# Mutating an antibody Fv against an Actinoplanes helix-turn-helix regulator

A lone histidine, set in a helix between a valine and an arginine, marked this site on the target, a helix-turn-helix transcriptional regulator from Actinoplanes. The binder was an antibody Fv, numbered here sequentially along each chain. Nothing was measured in a lab: every structure was computed, and every effect was called from the modelled interface.

Target sequence: MDMGSPQSGSEQLENLGPAEFVGTAEIQKIVKVSRQRVYQLTRRNSFPEPAAVLSSGKVWVTAEVIAWIQVHRPADLP

Starting design: VH: DVQLQESGPGLVKPSQSLSLTCSVTGYSGSSNDPLSWIRQFPGNKLEWMGYIVGYIVSGFNPSLKSRFSITRDTSKNQFFLKLNSVTTEDTATYYCTRLEKLSGVREFWGQGTSVTVSS VL: DIQLTQTTSSLSASLGDRVTISCRASQDVDKALNWYQQKPDGTVKLLIYYASKLVSGVPSRFTASGSGRDYSLAISNLEQEDIATYFCQQYYGKPFTFGGGTKLEIK

Predicted complex (target, then binder):
Amino acid sequence: MDMGSPQSGSEQLENLGPAEFVGTAEIQKIVKVSRQRVYQLTRRNSFPEPAAVLSSGKVWVTAEVIAWIQVHRPADLP
Amino acid sequence: DVQLQESGPGLVKPSQSLSLTCSVTGYSGSSNDPLSWIRQFPGNKLEWMGYIVGYIVSGFNPSLKSRFSITRDTSKNQFFLKLNSVTTEDTATYYCTRLEKLSGVREFWGQGTSVTVSS
Amino acid sequence: DIQLTQTTSSLSASLGDRVTISCRASQDVDKALNWYQQKPDGTVKLLIYYASKLVSGVPSRFTASGSGRDYSLAISNLEQEDIATYFCQQYYGKPFTFGGGTKLEIK
Repeated sequence: MDMGSPQSGSEQLENLGPAEFVGTAEIQKIVKVSRQRVYQLTRRNSFPEPAAVLSSGKVWVTAEVIAWIQVHRPADLP
Repeated sequence: DVQLQESGPGLVKPSQSLSLTCSVTGYSGSSNDPLSWIRQFPGNKLEWMGYIVGYIVSGFNPSLKSRFSITRDTSKNQFFLKLNSVTTEDTATYYCTRLEKLSGVREFWGQGTSVTVSS
Repeated sequence: DIQLTQTTSSLSASLGDRVTISCRASQDVDKALNWYQQKPDGTVKLLIYYASKLVSGVPSRFTASGSGRDYSLAISNLEQEDIATYFCQQYYGKPFTFGGGTKLEIK
């Protein structure tokens, strides 16, 4: 396979620094609320669009989720 | 104390661009605190324009999308509004704001700067 | 866009009174709602966030409540400094929107 080109999508995701992307489980750990509450928050019109939709679920850019939390978090999170 | 001050021209001609600066002074919290632009039209209607967190611009008013941009210079503790192709309907008082959470939720507003769009 | 309606645009009360200002959203905003005070000189302050949480330094005579589409701000023991226009603002959906404001005067 072509190793002289940019890394494959799968390999590039594995080589990203920690927490560059988050799924719902990672968001739950960040915001420390129930899974149901994470589902409600991620469906708000104001929540960032997913970076990708994989067979395992939606994936968001971590920096965008953190930015959203800074604006919306004051009362939804501890 | 943290203070915010808007600055820029008070008069802009139609079809030109409006550029405003918000300067933040005093000891402030995280560079990731949300920074916003909000304007108030004659007749007191408030309109949220957008915010930036760090360098992420993710919360802007879609009605302004093609004309509006927000940027920042963290080395000078400043952030900026640019609004292209202005019309008389952009006449308003423009406010900048900063949301802080260091010792509880607080939001600081500048004094506002009046901008008139007129020939 | 989510519309916020403050049906009372203007309201007069006496010193010491309690007043209530209402805000109704065009859809459920899940308590993602703020209250702002704008003084006559143009100075704006956030009073309440997340429907009912009091911002640090705001007097406890300000209280707020609500859920779903219906929200209210109450001011007890009115003081001269409470002369202002009060706005609700939602941050549930983009764009964030404000109510039309309720102007409070002391008679």

In the starting model, light-chain CDR-L3 met the target's His72, and light-chain Asp30 formed salt bridges with the target's Arg37 and Arg44. The heavy chain covered the helical face from Ala63 to Val71. Each step was made on the running best, initially this design.

## Step 1: heavy-chain I56N

Given I56N, the variant was expected to fall short of the running best in binding the target. Heavy-chain Ile56, in CDR-H2, had rested on the target's Ala63 and Ala67, and the variant had no reliable pose. Alanine methyl groups offer an amide no hydrogen-bond partner, which probably made asparagine a poor substitute.

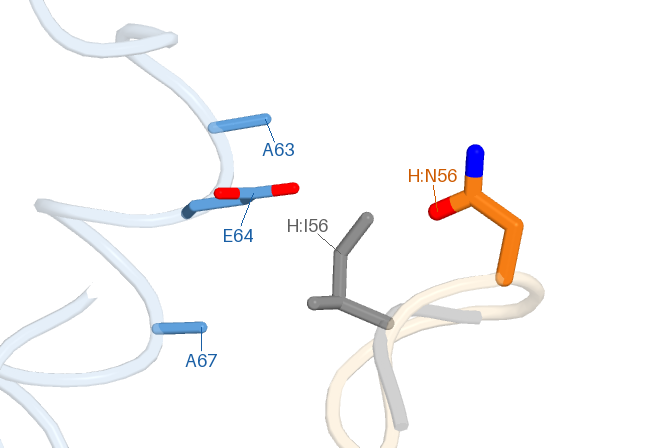
Heavy-chain I56N beside Ala63, Glu64 and Ala67, with the old side chain gray, the new one orange and the target's residues blue. Each close-up shows one of several predicted models, with close polar atoms joined by dashes; a bond that most other predictions lack is treated as absent in the text.

## Step 2: light-chain Y91S

Against the target, Y91S made for a much worse predicted binder. Light-chain Tyr91, in CDR-L3, had packed against the target's His72 and hydrogen-bonded to it through its own backbone. With serine, the Fv could not be placed confidently. Serine retains that backbone, so the starting pose may have depended on the ring's packing.

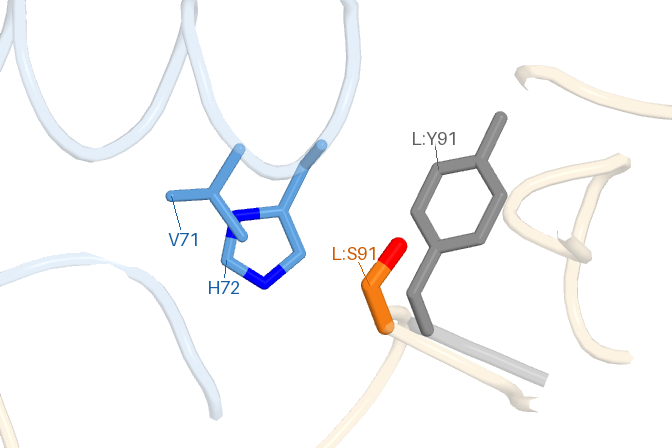
Light-chain Y91S with the target's Val71 and His72.

## Step 3: light-chain Y91T

With Y91T in place, the binder appeared in the model to underperform the running best badly. No dependable pose emerged. Threonine carries one more methyl group than serine, but in this setting it apparently could not replace the ring against the target's His72 either.

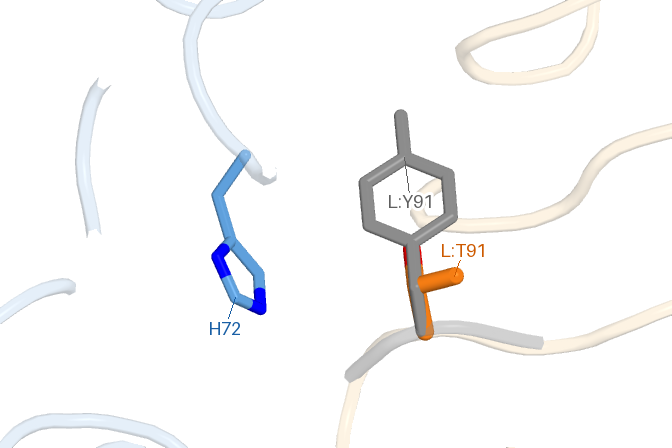
Light-chain Y91T next to the target's His72.

## Step 4: light-chain Y92W+G93E

Once Y92W+G93E was introduced, the binder was predicted to become far weaker. In CDR-L3, Tyr92 had lain against the target's Arg44 and made a backbone hydrogen bond to Ser46, while Gly93 only grazed Asn45 and Ser46. The variant's placement was uncertain. A larger ring could have crowded the site, or losing glycine could have strained the loop, but the two effects were not separated.

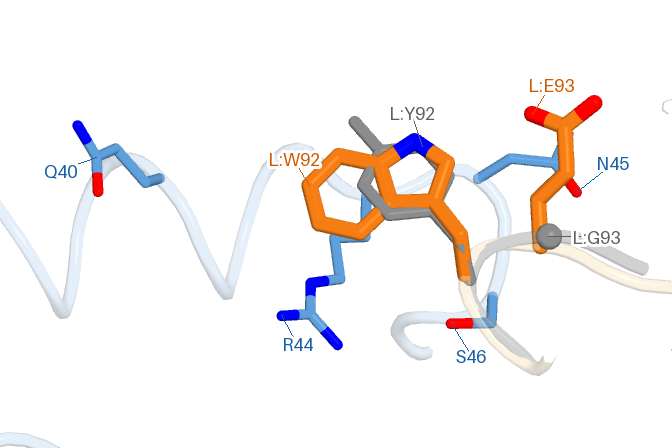
Light-chain Y92W+G93E near the target's Gln40, Arg44, Asn45 and Ser46.

## Step 5: heavy-chain Y51F

Relative to the running best, Y51F made the Fv a much poorer predicted binder. Heavy-chain Tyr51, in CDR-H2, had packed on the target's Val71, and removing just its hydroxyl left no trustworthy pose. The contacts did not explain this, since phenylalanine should be able to pack similarly.

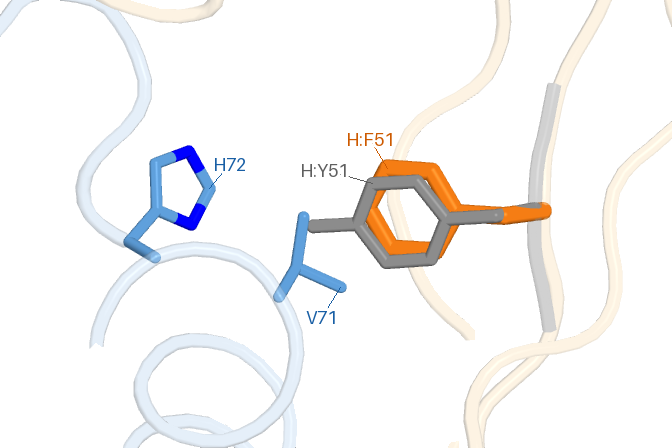
Heavy-chain Y51F with the target's Val71 and His72.

## Step 6: heavy-chain L99I

Given L99I, the variant was expected to bind less well than the running best. Heavy-chain Leu99, in CDR-H3, had only brushed the target's Gln70 and Val71, yet isoleucine left the docking in doubt. So light a contact explained little, though branching nearer the backbone may have disturbed the loop.

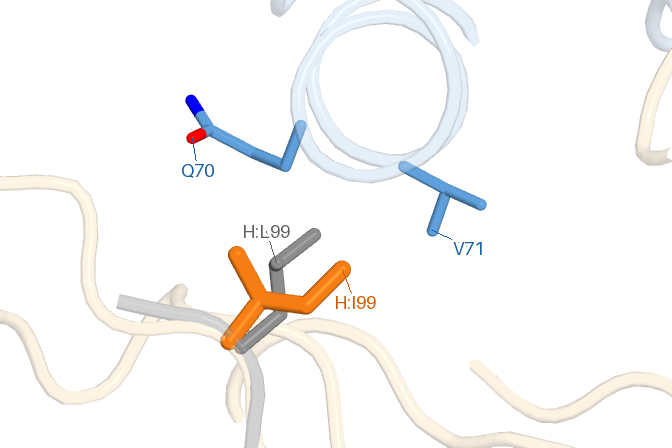
Heavy-chain L99I near the target's Gln70 and Val71.

## Step 7: light-chain A32D+K94N

Against the target, A32D+K94N made for a better predicted binder, and it became the running best. The pose shifted. Light-chain Ala32, in CDR-L1, had hardly reached the target's Arg44, whereas aspartate formed a salt bridge with it. In CDR-L3, Asn94 kept the lysine's packing on Ser46 and added a backbone hydrogen bond to Asn45. Adding an acid and removing a base both plausibly suited this arginine-rich surface, but neither mutation could be credited alone.

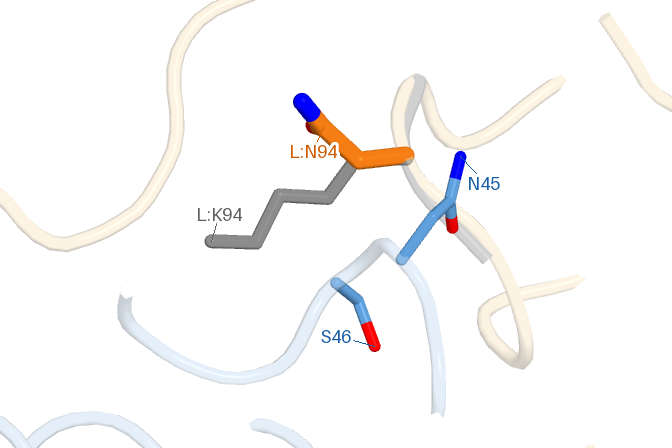
Light-chain K94N with the target's Asn45 and Ser46.

## Step 8: light-chain K53R+Y91S

With K53R+Y91S in place, the binder appeared in the model to outbind the running best, and both mutations were carried forward. In CDR-L2, Arg53 only skimmed the target's Ala75, where lysine had packed. Light-chain Tyr91 had by then been packing on His72 and Pro74 without its original hydrogen bond. Ser91 packed on His72 and bonded to it twice, once through its own backbone and once from its hydroxyl to the histidine's backbone.

The pose moved again. Heavy-chain Asn32 gained a backbone hydrogen bond to the target's Gln70, Leu99 packed on Pro74, and Lys101 bonded to the Pro74 backbone. Heavy-chain Val53 lost Gln70, and Ile56 lost Glu64 and Ala67. Y91S had fared very badly in step 2, so its effect seemed to depend on context, whether the step 7 mutations, Arg53 or both.

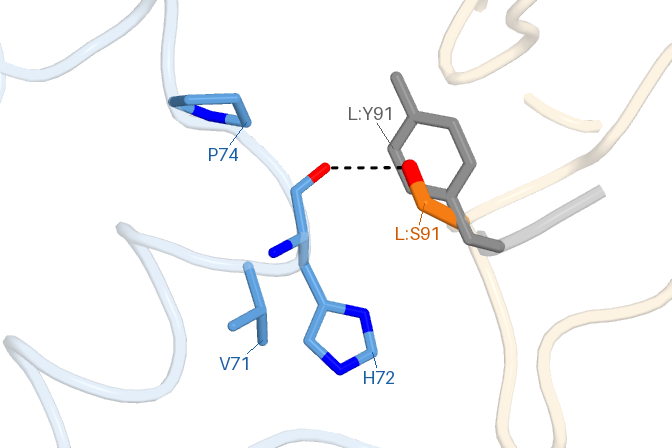
Light-chain Y91S with the target's Val71, His72 and Pro74.

## Step 9: light-chain D32Q

Once D32Q was introduced, the binder was predicted to become much weaker. Light-chain Asp32 had by now bridged both Arg44 and Arg73 of the target, also packing on the latter. Glutamine gave no settled pose. Being neutral and longer, it probably could not serve the two arginines as the short carboxylate had.

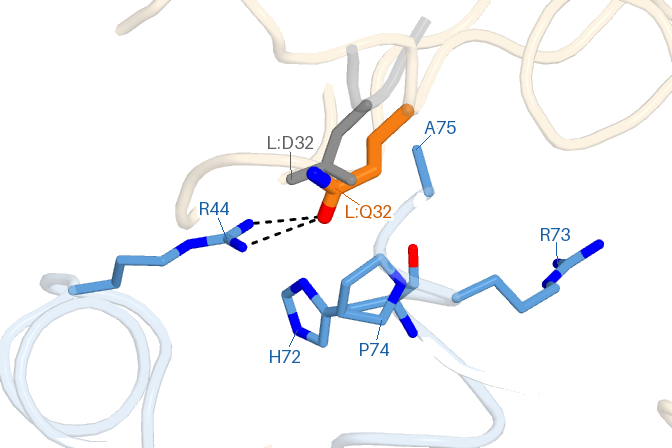
Light-chain D32Q among the target's Arg44, His72, Arg73, Pro74 and Ala75.

## Step 10: light-chain F96Y

Relative to the running best, F96Y made the Fv a far poorer predicted binder. Light-chain Phe96, in CDR-L3, had sat against the target's Val71 and His72, and tyrosine left no credible placement. The added hydroxyl may have lacked room or a polar partner there.

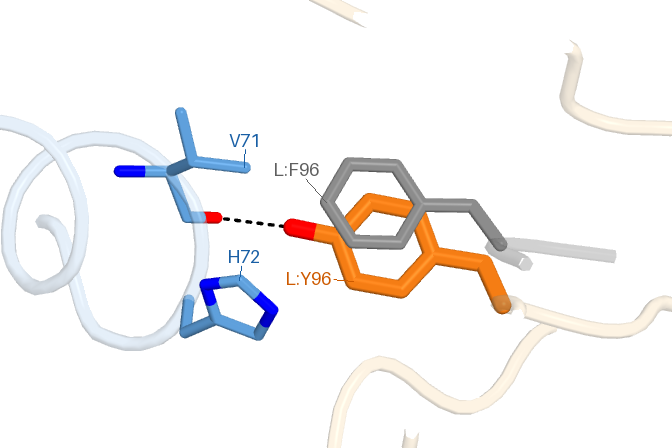
Light-chain F96Y beside the target's Val71 and His72.

## Step 11: heavy-chain S30Y+D33L

Given S30Y+D33L, the variant was expected to fall far short of the running best. In CDR-H1, Ser30 had made no lasting target contact, and Asp33 had just brushed the target's Gln70. Neither replacement held a steady contact. These small changes did not account for the loss, which may have arisen indirectly through the loop's shape.

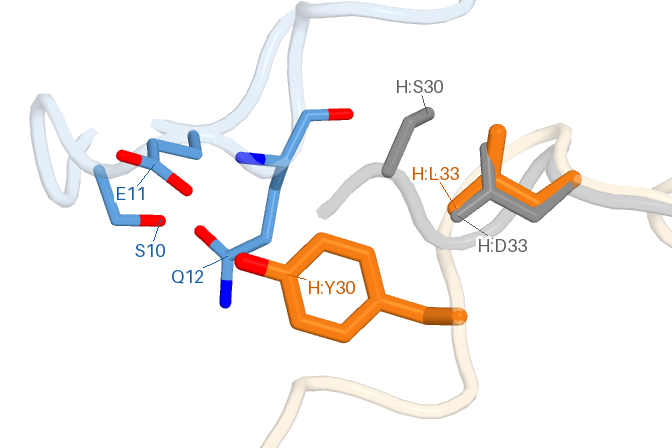
Heavy-chain S30Y+D33L with the target's Ser10, Glu11 and Gln12.

## Step 12: light-chain F96M

Against the target, F96M made for a better predicted binder and was kept. Light-chain Met96 packed on the target's Val71 and His72, as phenylalanine had. Light-chain Asn94 regained its backbone hydrogen bond to Asn45 and packed on it, while heavy-chain Leu99 lost Pro74. Taken with F96Y, this suggested that a flexible nonpolar side chain fitted better than a rigid ring, perhaps by letting CDR-L3 settle.

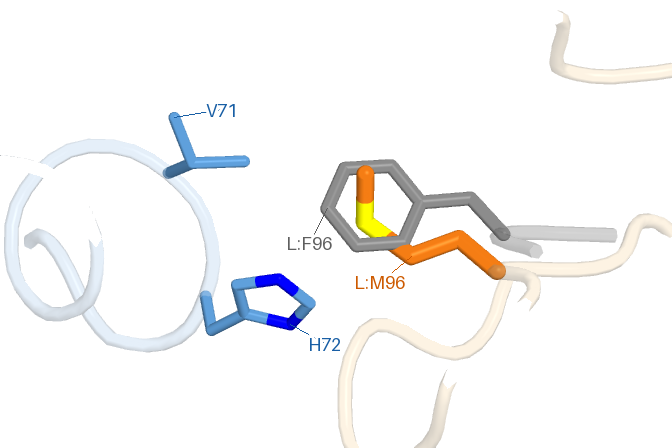
Light-chain F96M beside the target's Val71 and His72.

## Step 13: heavy-chain D33L + light-chain Y92E

With D33L+Y92E in place, the binder appeared in the model to trail the running best by a wide margin. Heavy-chain Asp33 had grazed the target's Gln70, and light-chain Tyr92 had engaged Arg44 and Ser46. The variant could not be docked with confidence. Glutamate might have paired with Arg44, but it gave up the ring's broad packing surface. D33L had also been present in step 11, so either mutation could have been responsible.

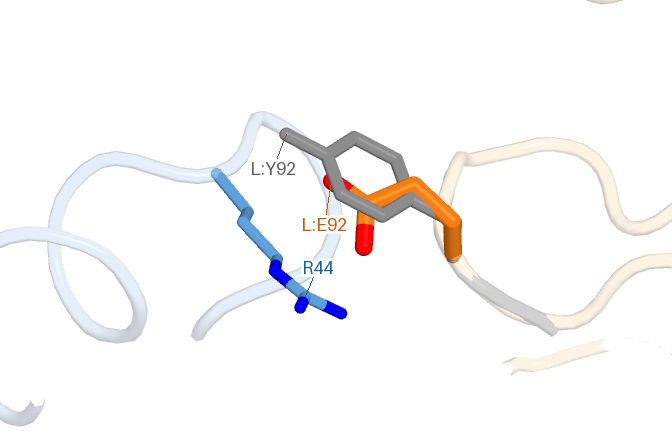
Light-chain Y92E next to the target's Arg44.

## Step 14: heavy-chain Y51I + light-chain D30Y

Once Y51I+D30Y was introduced, the binder was predicted to become far weaker. The pair removed heavy-chain Tyr51's ring from the target's Val71 and light-chain Asp30's charge from Arg37 and Arg44, leaving no convincing pose. Either loss could have sufficed, particularly as even Y51F had been poorly tolerated.

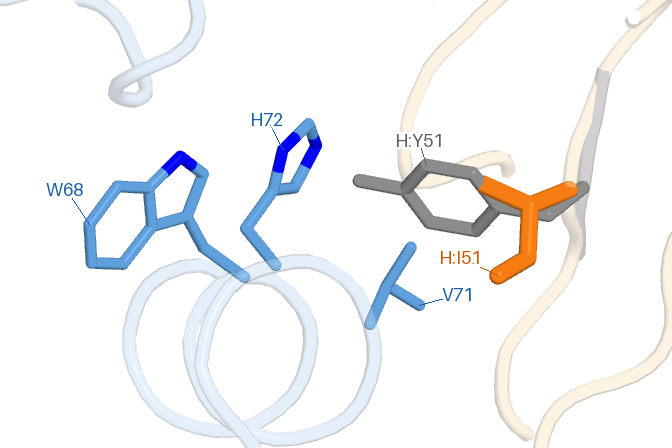
Heavy-chain Y51I near the target's Trp68, Val71 and His72.

## Step 15: heavy-chain P34S+Y51K

Relative to the running best, P34S+Y51K made the Fv a much poorer predicted binder. Heavy-chain Pro34, in CDR-H1, had packed on the target's Gln70 and Val71, and Tyr51 on Val71. In a different pose, Ser34 held no stable contact, while Lys51 hydrogen-bonded to Asn45 and formed a salt bridge with Glu49. These new polar contacts apparently did not repay the lost packing around Val71.

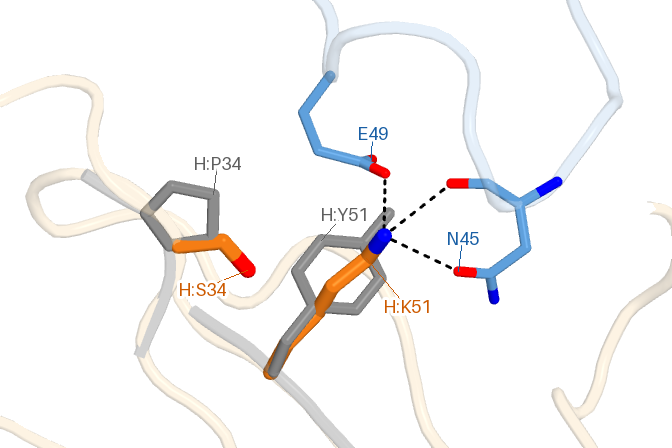
Heavy-chain P34S+Y51K with the target's Asn45 and Glu49.

## Step 16: heavy-chain V57I+G59A

Given V57I+G59A, the variant was expected to roughly equal the running best, and it was not carried forward. Neither CDR-H2 position had touched the target consistently. Ile57 reached the target's Ala63 and Glu64, while Ala59 stayed clear. Extra packing at this edge seemed to add little.

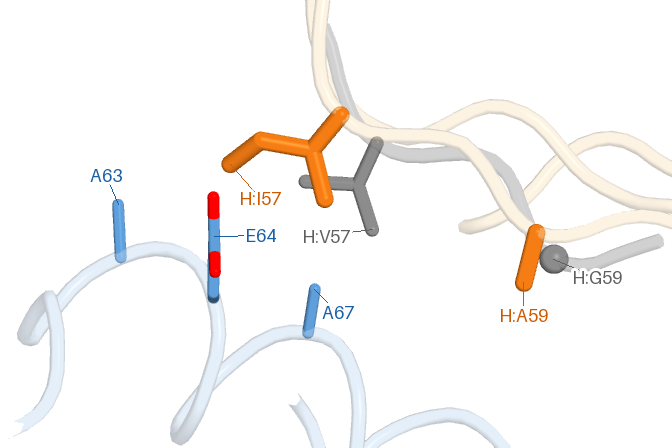
Heavy-chain V57I+G59A near the target's Ala63, Glu64 and Ala67.

## Step 17: light-chain D30S+Y92K

Against the target, D30S+Y92K made for a far worse predicted binder. Light-chain Ser30 only brushed the target's Arg37, Arg44 and Arg73, losing both of aspartate's salt bridges. Light-chain Lys92 kept tyrosine's packing on Arg44 and its backbone hydrogen bond to Ser46, but brought a positive charge beside the arginine. Both mutations probably worsened the charge match, in unknown shares.

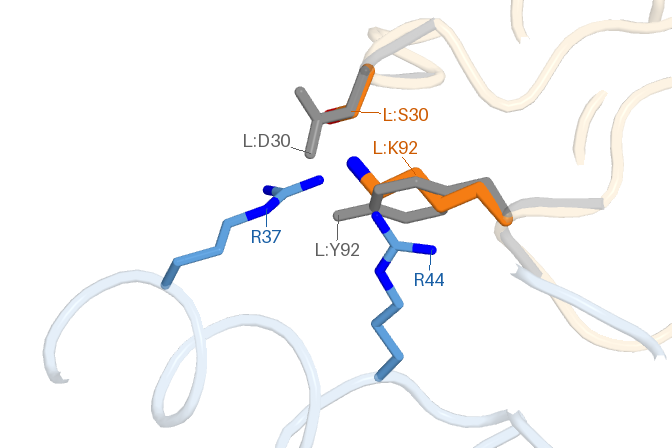
Light-chain D30S+Y92K with the target's Arg37 and Arg44.

## The final design

The best design came from step 12 and carried light-chain A32D+K53R+Y91S+K94N+F96M with an unchanged heavy chain. It was predicted to bind far better than the start, with a confidently modelled interface.

Final design: VH: DVQLQESGPGLVKPSQSLSLTCSVTGYSGSSNDPLSWIRQFPGNKLEWMGYIVGYIVSGFNPSLKSRFSITRDTSKNQFFLKLNSVTTEDTATYYCTRLEKLSGVREFWGQGTSVTVSS VL: DIQLTQTTSSLSASLGDRVTISCRASQDVDKDLNWYQQKPDGTVKLLIYYASRLVSGVPSRFTASGSGRDYSLAISNLEQEDIATYFCQQSYGNPMTFGGGTKLEIK

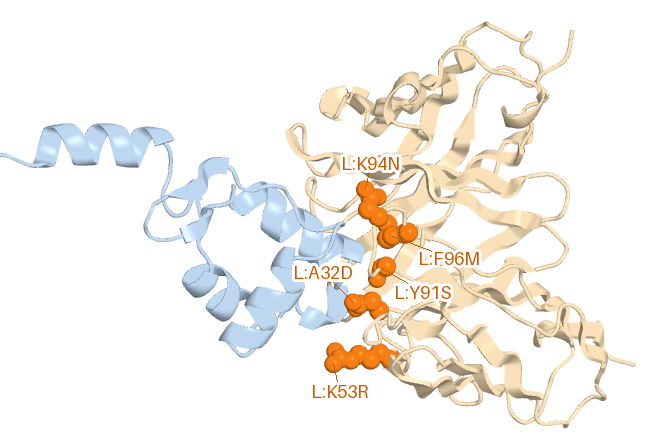
The final complex, with the target pale blue, the binder pale orange and the side chains that differ from the start as orange spheres.

## What the target wanted from a binder

The predictions favored acids at light-chain 30 and 32, facing the target's Arg37, Arg44 and Arg73. The evidence was cleanest for Asp32, which was mutated alone. Beside them, light-chain Tyr92 and Asn94 held the target's loop from Arg44 to Ser46 through packing and backbone hydrogen bonds.

Around the target's Val71 and His72, the models preferred flexible, nonpolar methionine at light-chain 96, tyrosine at heavy-chain 51, and a hydrogen-bonding serine at light-chain 91, the last only alongside Asp32, Arg53 and Asn94. Heavy-chain Pro34, Val53 and Val105 and light-chain Tyr49 and Tyr50 supplied packing from Ala67 to Ala75, and heavy-chain Lys101 bonded to the backbone of Pro74 and Leu77.

The predictions argued against removing either light-chain acid, adding a hydroxyl at light-chain 96, or replacing heavy-chain Tyr51. Heavy-chain I56N and L99I were disfavored in the starting pose. Every variant that replaced light-chain Tyr92 or heavy-chain Asp33 also fared badly, although neither position was tested alone.